# Shaping a minibinder against a sigma-70 factor

We began with a histidine. Its ring can stack against other rings and also form hydrogen bonds, and here it sat on a helix of our target, an RNA polymerase sigma-70 factor from Bacteroidaceae, possibly represented by just one domain.

The target sequence: MFKTSELEELFKENYDALCMFSMHYVEGFEAAEDIVMDSFSKLYEKVSAGEKIVSPKLYLYQMTKNASIDYVRKKLNLSPIVWRVPSGCLKPRWMS

The starting minibinder, 90 residues long: GLTEEELRYYSNFFRAFGIEASEEAIRTLFRLAEAGDEPAFRRRMKAAIRESLDEPEEEIEAMAELITEAFYDTRDRFRPIMEERDALRQ

Structures and binding effects alike came from computation, and none was checked by experiment. A script chose the substitutions, and each design was compared with the parent sequence, meaning the best one up to that point.

## F13V and F17L

The opening design replaced two phenylalanines in the binder's first helix with smaller aliphatic residues. Neither had known partners, because the starting binder could not be placed reliably on the target. The pair was predicted to be harmful, and the placement stayed uncertain.

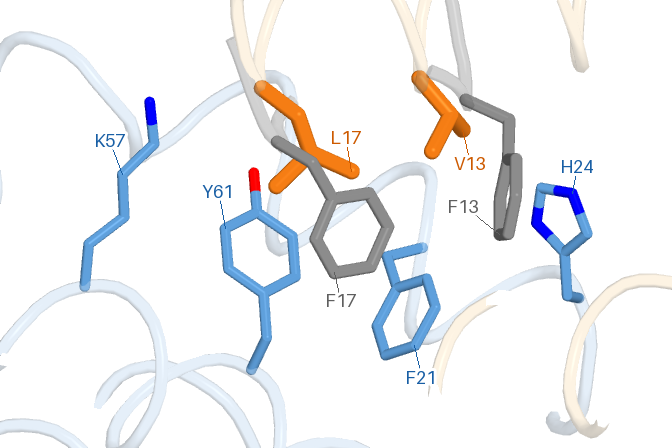
F13V and F17L near target Phe21, His24 and Tyr61, with old side chains overlaid in gray, new ones in orange and target residues in blue. These views use one predicted model apiece and draw its polar contacts as dashes; the text counts only contacts that most of the models share.

## E59Q

In the binder's fourth helix, E59Q removed the charge from Glu59, whose contacts were also unknown. The prediction was harmful, with no dependable complex to explain why.

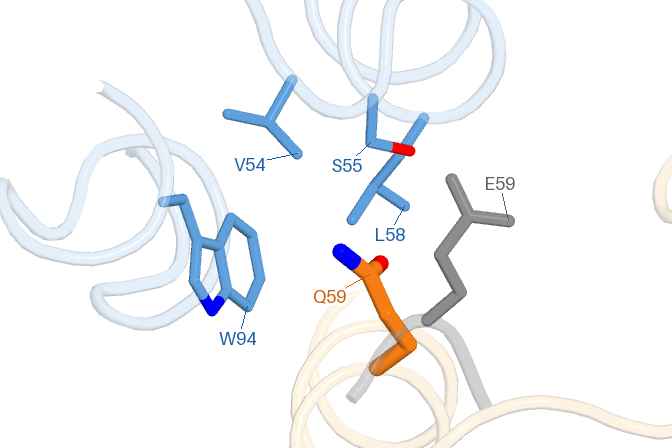
E59Q with target Val54, Ser55, Leu58 and Trp94.

## A62I

On the same helix, still without assigned partners, Ala62 became a bulkier isoleucine. This was predicted to be harmful too, and the binding mode remained unresolved.

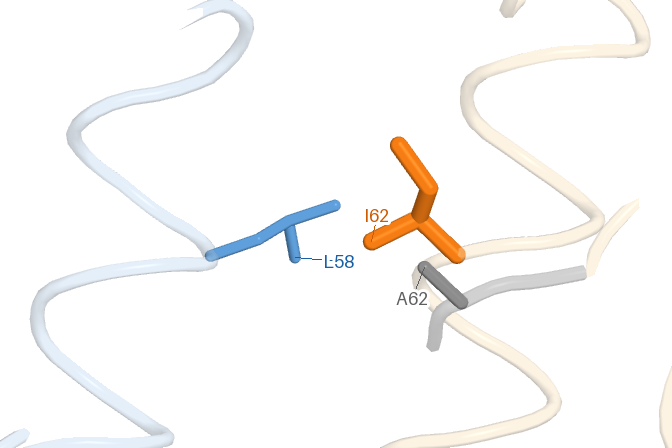
A62I beside target Leu58.

## N12V and D76M

Next, two polar binder residues with no established contacts turned hydrophobic. Together they were expected to harm binding. The extra nonpolar surface brought no defined interface.

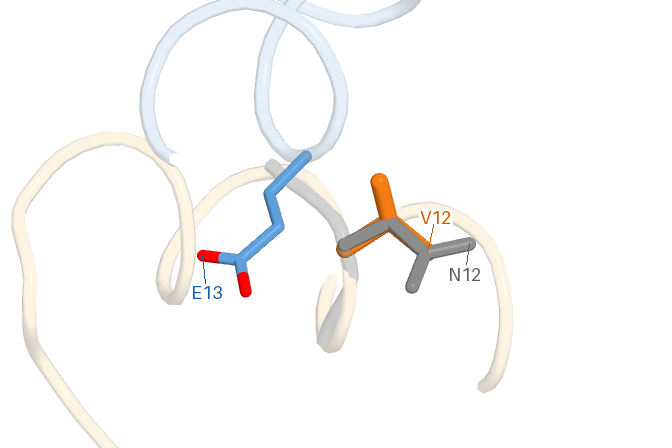
N12V near target Glu13, with the old binder overlaid on the new pose.

## E59D

Returning to the binder's unplaced Glu59, this design kept the charge and shortened the side chain. Like glutamine, aspartate was predicted to be harmful, and again the model offered no reason.

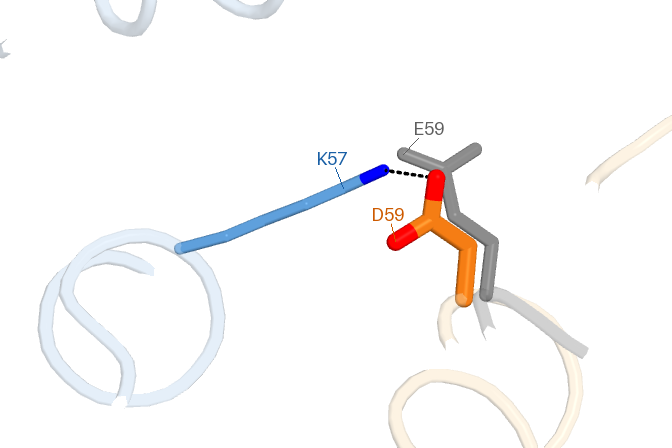
E59D near target Lys57, with the old binder overlaid on the new pose.

## T74V

Thr74, in the binder's fourth helix, had no known partner either. Valine kept its shape but exchanged a hydroxyl for a methyl. The substitution was predicted to be helpful and entered the parent sequence. We now had a credible complex, with Val74 grazing target His24. A fully nonpolar side chain may have been easier to bury there, though so light a contact hardly explained the whole change.

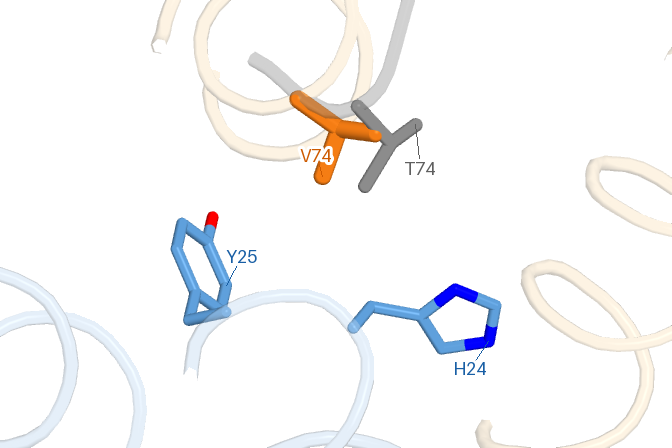
T74V beside target His24 and Tyr25.

## F17N

Binder Phe17 lay against target Phe21 and Tyr61, and F17N put a small amide in its place. The model judged this severely harmful and could no longer settle on a placement. Those two rings probably needed a hydrophobic neighbor.

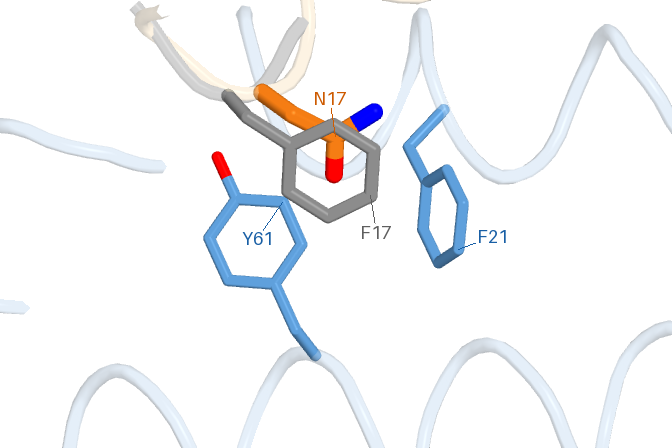
F17N overlaid on the earlier pose, with target Phe21 and Tyr61.

## E4R and A16S

Both substitutions fell in the binder's first helix. Glu4 had no lasting contact, while Ala16 rested on target Met20 and Phe21 and made a backbone hydrogen bond to Tyr61. The combination, predicted to be helpful, was carried forward. The binder shifted, but Ser16 kept the same partners and Arg4 gained none, so the contacts did not reveal which substitution mattered.

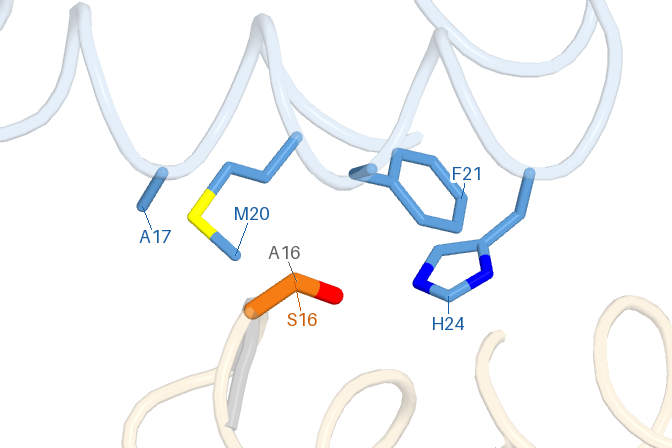
A16S with target Ala17, Met20, Phe21 and His24.

## Y9F

Tyr9, also in the first helix, both leaned on and hydrogen-bonded to target His24. Y9F removed only its hydroxyl. The predicted effect was very harmful. The binder moved, the hydrogen bond vanished and Phe9 merely brushed the histidine, suggesting that the hydroxyl had helped hold this arrangement together.

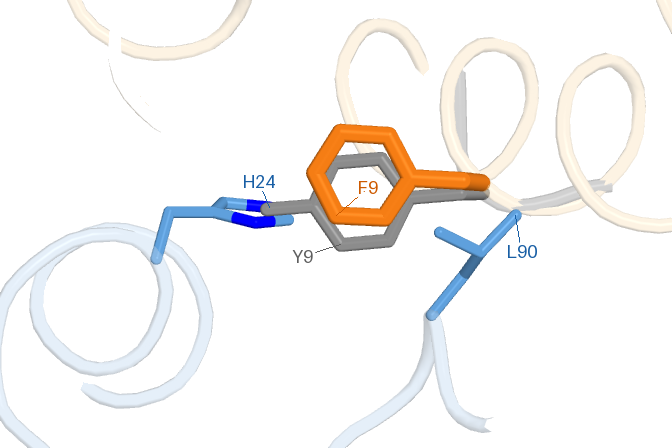
Y9F with target His24 and Leu90, the old binder overlaid on the new pose.

## F17V

This design gave binder Phe17, still against target Phe21 and Tyr61, a compact branched replacement. Valine was predicted to be helpful and joined the parent sequence. It retained both partners as the binder repositioned. Binder Val74 now pressed on target His24, while binder Met63 left target Leu58. A smaller hydrophobic group perhaps let the helices seat better, without the polarity of asparagine.

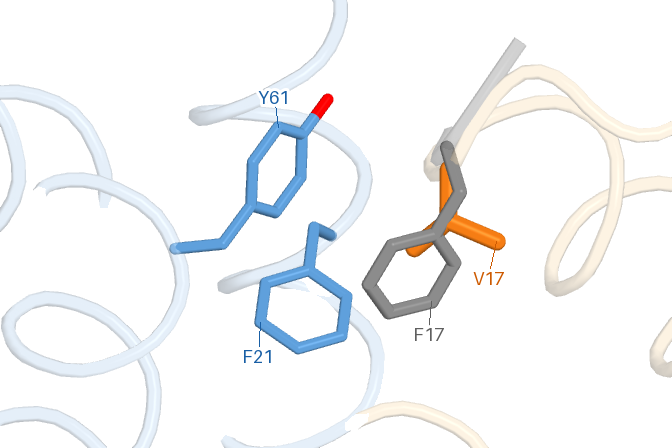
F17V with target Phe21 and Tyr61, the old binder overlaid on the new pose.

## V17P and E59S

Here proline replaced binder Val17, the neighbor of target Phe21 and Tyr61, and serine replaced Glu59, which skimmed target Val54 and Ser55. The result was predicted to be strongly harmful. In a shifted complex, Pro17 kept only Tyr61 and Ser59 just reached Ser55. Proline may have distorted the first helix, but its effect was not isolated.

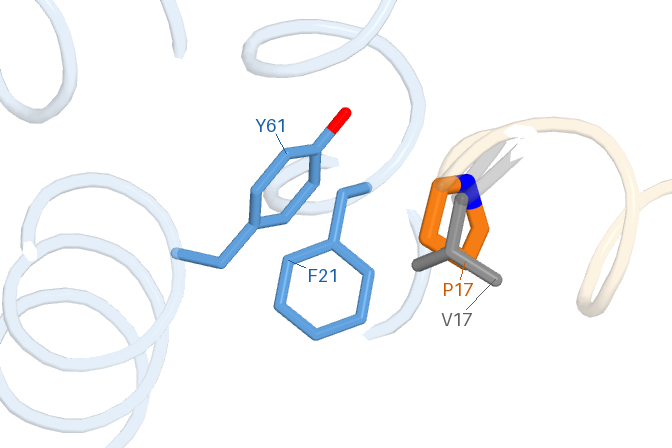
V17P with target Phe21 and Tyr61.

## Y9R, A70I, Y72R and E84M

Four binder positions changed together. Tyr9 lay on target His24 and hydrogen-bonded to both its ring and its backbone, Ala70 met target Phe21, and Tyr72 and Glu84 had no consistent partners. Computation rated the set highly harmful, and the complex became uncertain. Losing the ring at position 9 or crowding position 70 could each have contributed.

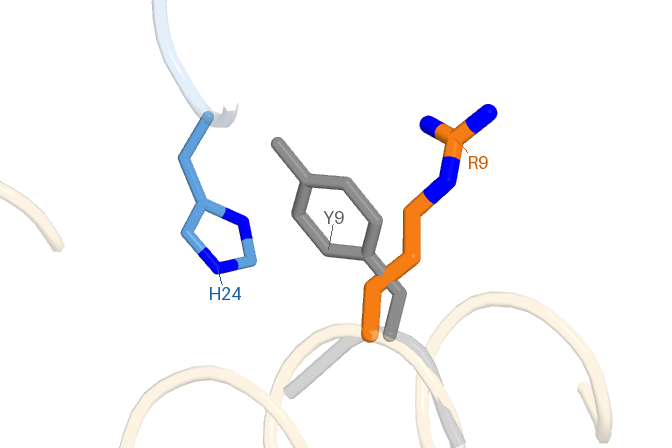
Y9R overlaid on the earlier pose, beside target His24.

## E65N

Glu65, in the binder's fourth helix, made no persistent target contact before becoming asparagine. This was predicted to be harmless but no improvement, so the parent sequence stood. The binder shifted, yet Asn65 found no partner either, as one might expect outside the interface.

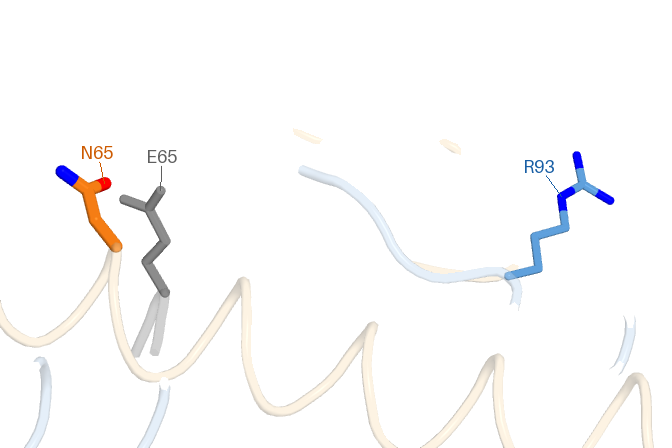
E65N near target Arg93.

## L66P and V74R

These substitutions fell on the contact face of the fourth helix, where Leu66 nestled against target Leu58, Tyr61 and Gln62, and Val74 against His24. They were predicted to be very harmful, leaving no trustworthy placement. A proline within a helix and a long, charged side chain at a nonpolar contact were both plausible causes.

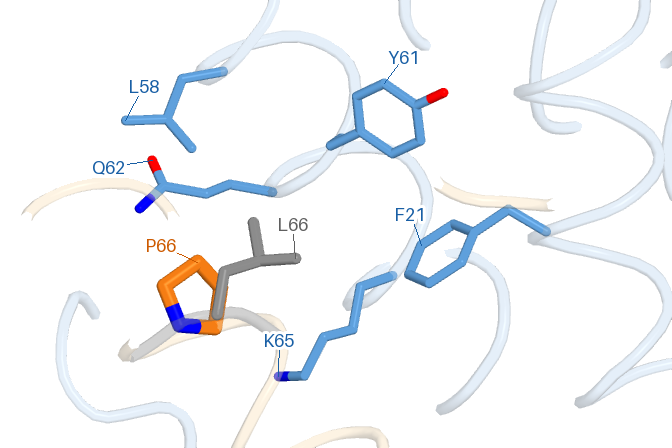
L66P overlaid on the earlier pose, with target Phe21, Leu58, Tyr61, Gln62 and Lys65.

## N12T, F13Q, S16V and A62Y

Binder Asn12 and Ala62 lightly touched target His24 and Leu58, respectively. Phe13 lay against target Phe21 and His24, and Ser16 against Met20 and Phe21, with backbone hydrogen bonds to His24 and Tyr61 in turn. Replacing all four was expected to be seriously harmful. The defined complex disappeared, perhaps through loss of the Phe13 ring or crowding at position 16, though neither was tested alone.

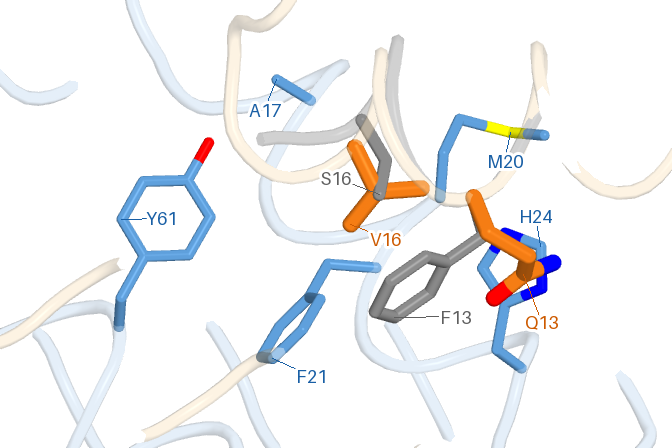
S16V and F13Q overlaid on the earlier pose, with target Met20, Phe21, His24 and Tyr61.

## Y9F, E65A, D73E and I81Q

Binder Tyr9 still held target His24 through ring contact and hydrogen bonds. In the fourth helix, Asp73 touched and hydrogen-bonded to target Tyr25, while Glu65 and Ile81 had no regular partners. This group was predicted to be helpful, and all four passed into the parent sequence.

The binder moved, with Phe9 resting on His24 and Ala65 and Gln81 still free. Glu73 kept the Tyr25 interactions and added a salt bridge to target Lys65, plausibly through its longer reach. Binder Leu66 also gained target Lys65, and binder Arg77 gained Tyr25. No one substitution could take the credit, but Y9F, so costly alone in an earlier parent sequence, was tolerated in this setting.

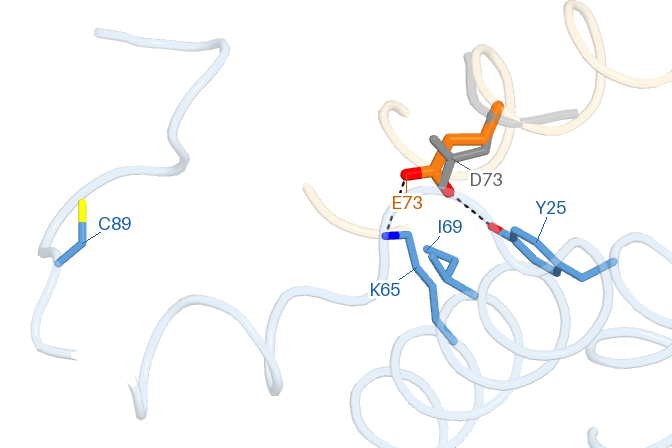
D73E with target Tyr25, Lys65 and Ile69.

## V74A

By now binder Val74 contacted both target His24 and Tyr25. Trimming it to alanine was predicted to be harmful. Ala74 reached only Tyr25, binder Glu73 lost its hold on that tyrosine, and binder Leu66 traded target Lys65 for Leu58. A new backbone hydrogen bond from binder Ala70 to Tyr25 apparently did not compensate. Valine's branches probably filled space that alanine could not.

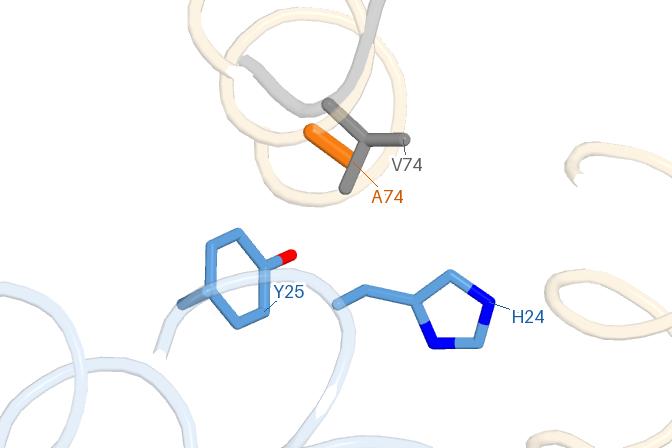
V74A beside target His24 and Tyr25.

## R77I

One helical turn along, binder Arg77 lay against target Tyr25 and Val72 and hydrogen-bonded to the Tyr25 backbone. Isoleucine was predicted to be helpful here, and it was kept. As the binder shifted, Ile77 preserved both nonpolar contacts without the hydrogen bond. This patch seemed to prefer a compact hydrocarbon to a flexible, charged chain.

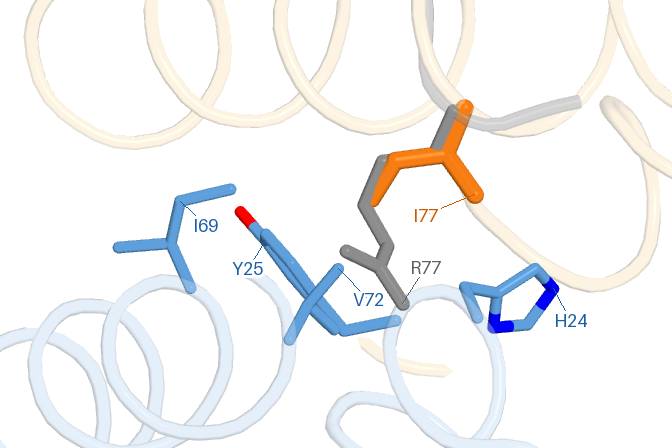
R77I with target His24, Tyr25, Ile69 and Val72, the old binder overlaid on the new pose.

## E23P

Glu23, in the binder's second helix, had no enduring target contact. Proline there came out harmless in the prediction, with no gain, and was not adopted. It too stayed clear of the target. Elsewhere, binder Glu55 formed a salt bridge with target Lys57, and binder Glu59 and Leu66 met target Ser55 and Leu58, without evident benefit.

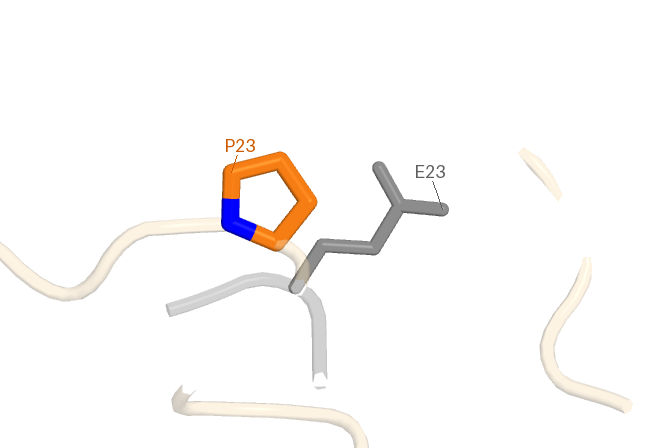
E23P, with no target residue near enough to be drawn.

## What this target wants from a binder

The best design was the one completed by R77I, which also carried E4R, Y9F, A16S, F17V, E65A, D73E, T74V and I81Q. It had a confidently modeled interface and was predicted to bind far better than the starting sequence.

Its sequence: GLTREELRFYSNFFRSVGIEASEEAIRTLFRLAEAGDEPAFRRRMKAAIRESLDEPEEEIEAMAALITEAFYEVRDIFRPQMEERDALRQ

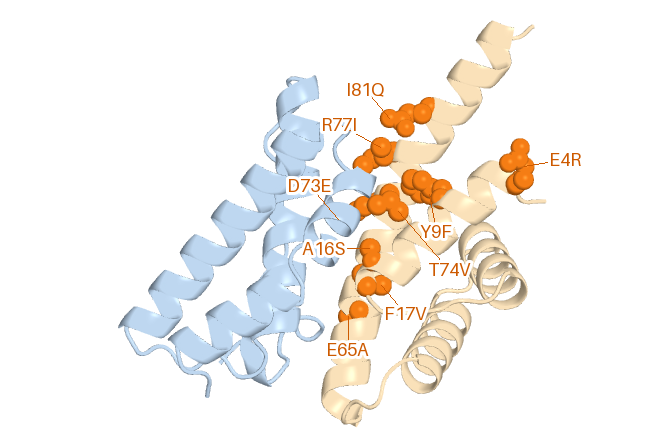
The final complex, with the target in pale blue, the binder in pale orange and side chains that differ from the start as orange spheres.

The predictions favored two helices covering the target's aromatic residues. On the binder's first helix, that meant rings at positions 9 and 13 against target His24, with Phe13 also meeting Phe21. It meant a small residue at 16 against target Met20 and Phe21, and a compact hydrophobic one at 17 against Phe21 and Tyr61.

On the fourth helix, the favored design set nonpolar Met63 against target Leu58, Leu66 against Tyr61, Gln62 and Lys65, and small Ala70 against Phe21 and Lys65. Binder Glu69 and Glu73 paired with target Lys65, and Glu73 also hydrogen-bonded to Tyr25. The clearest preferences on this helix, each shown by single substitutions, were for branched hydrophobic side chains: Val74 against target His24 and Tyr25, and Ile77 against Tyr25 and Val72.

The predictions argued against asparagine at binder position 17, threonine or alanine at 74 and, less directly, proline within either contact helix. They also favored keeping the Tyr9 hydroxyl unless its removal came with other substitutions that supported the interface.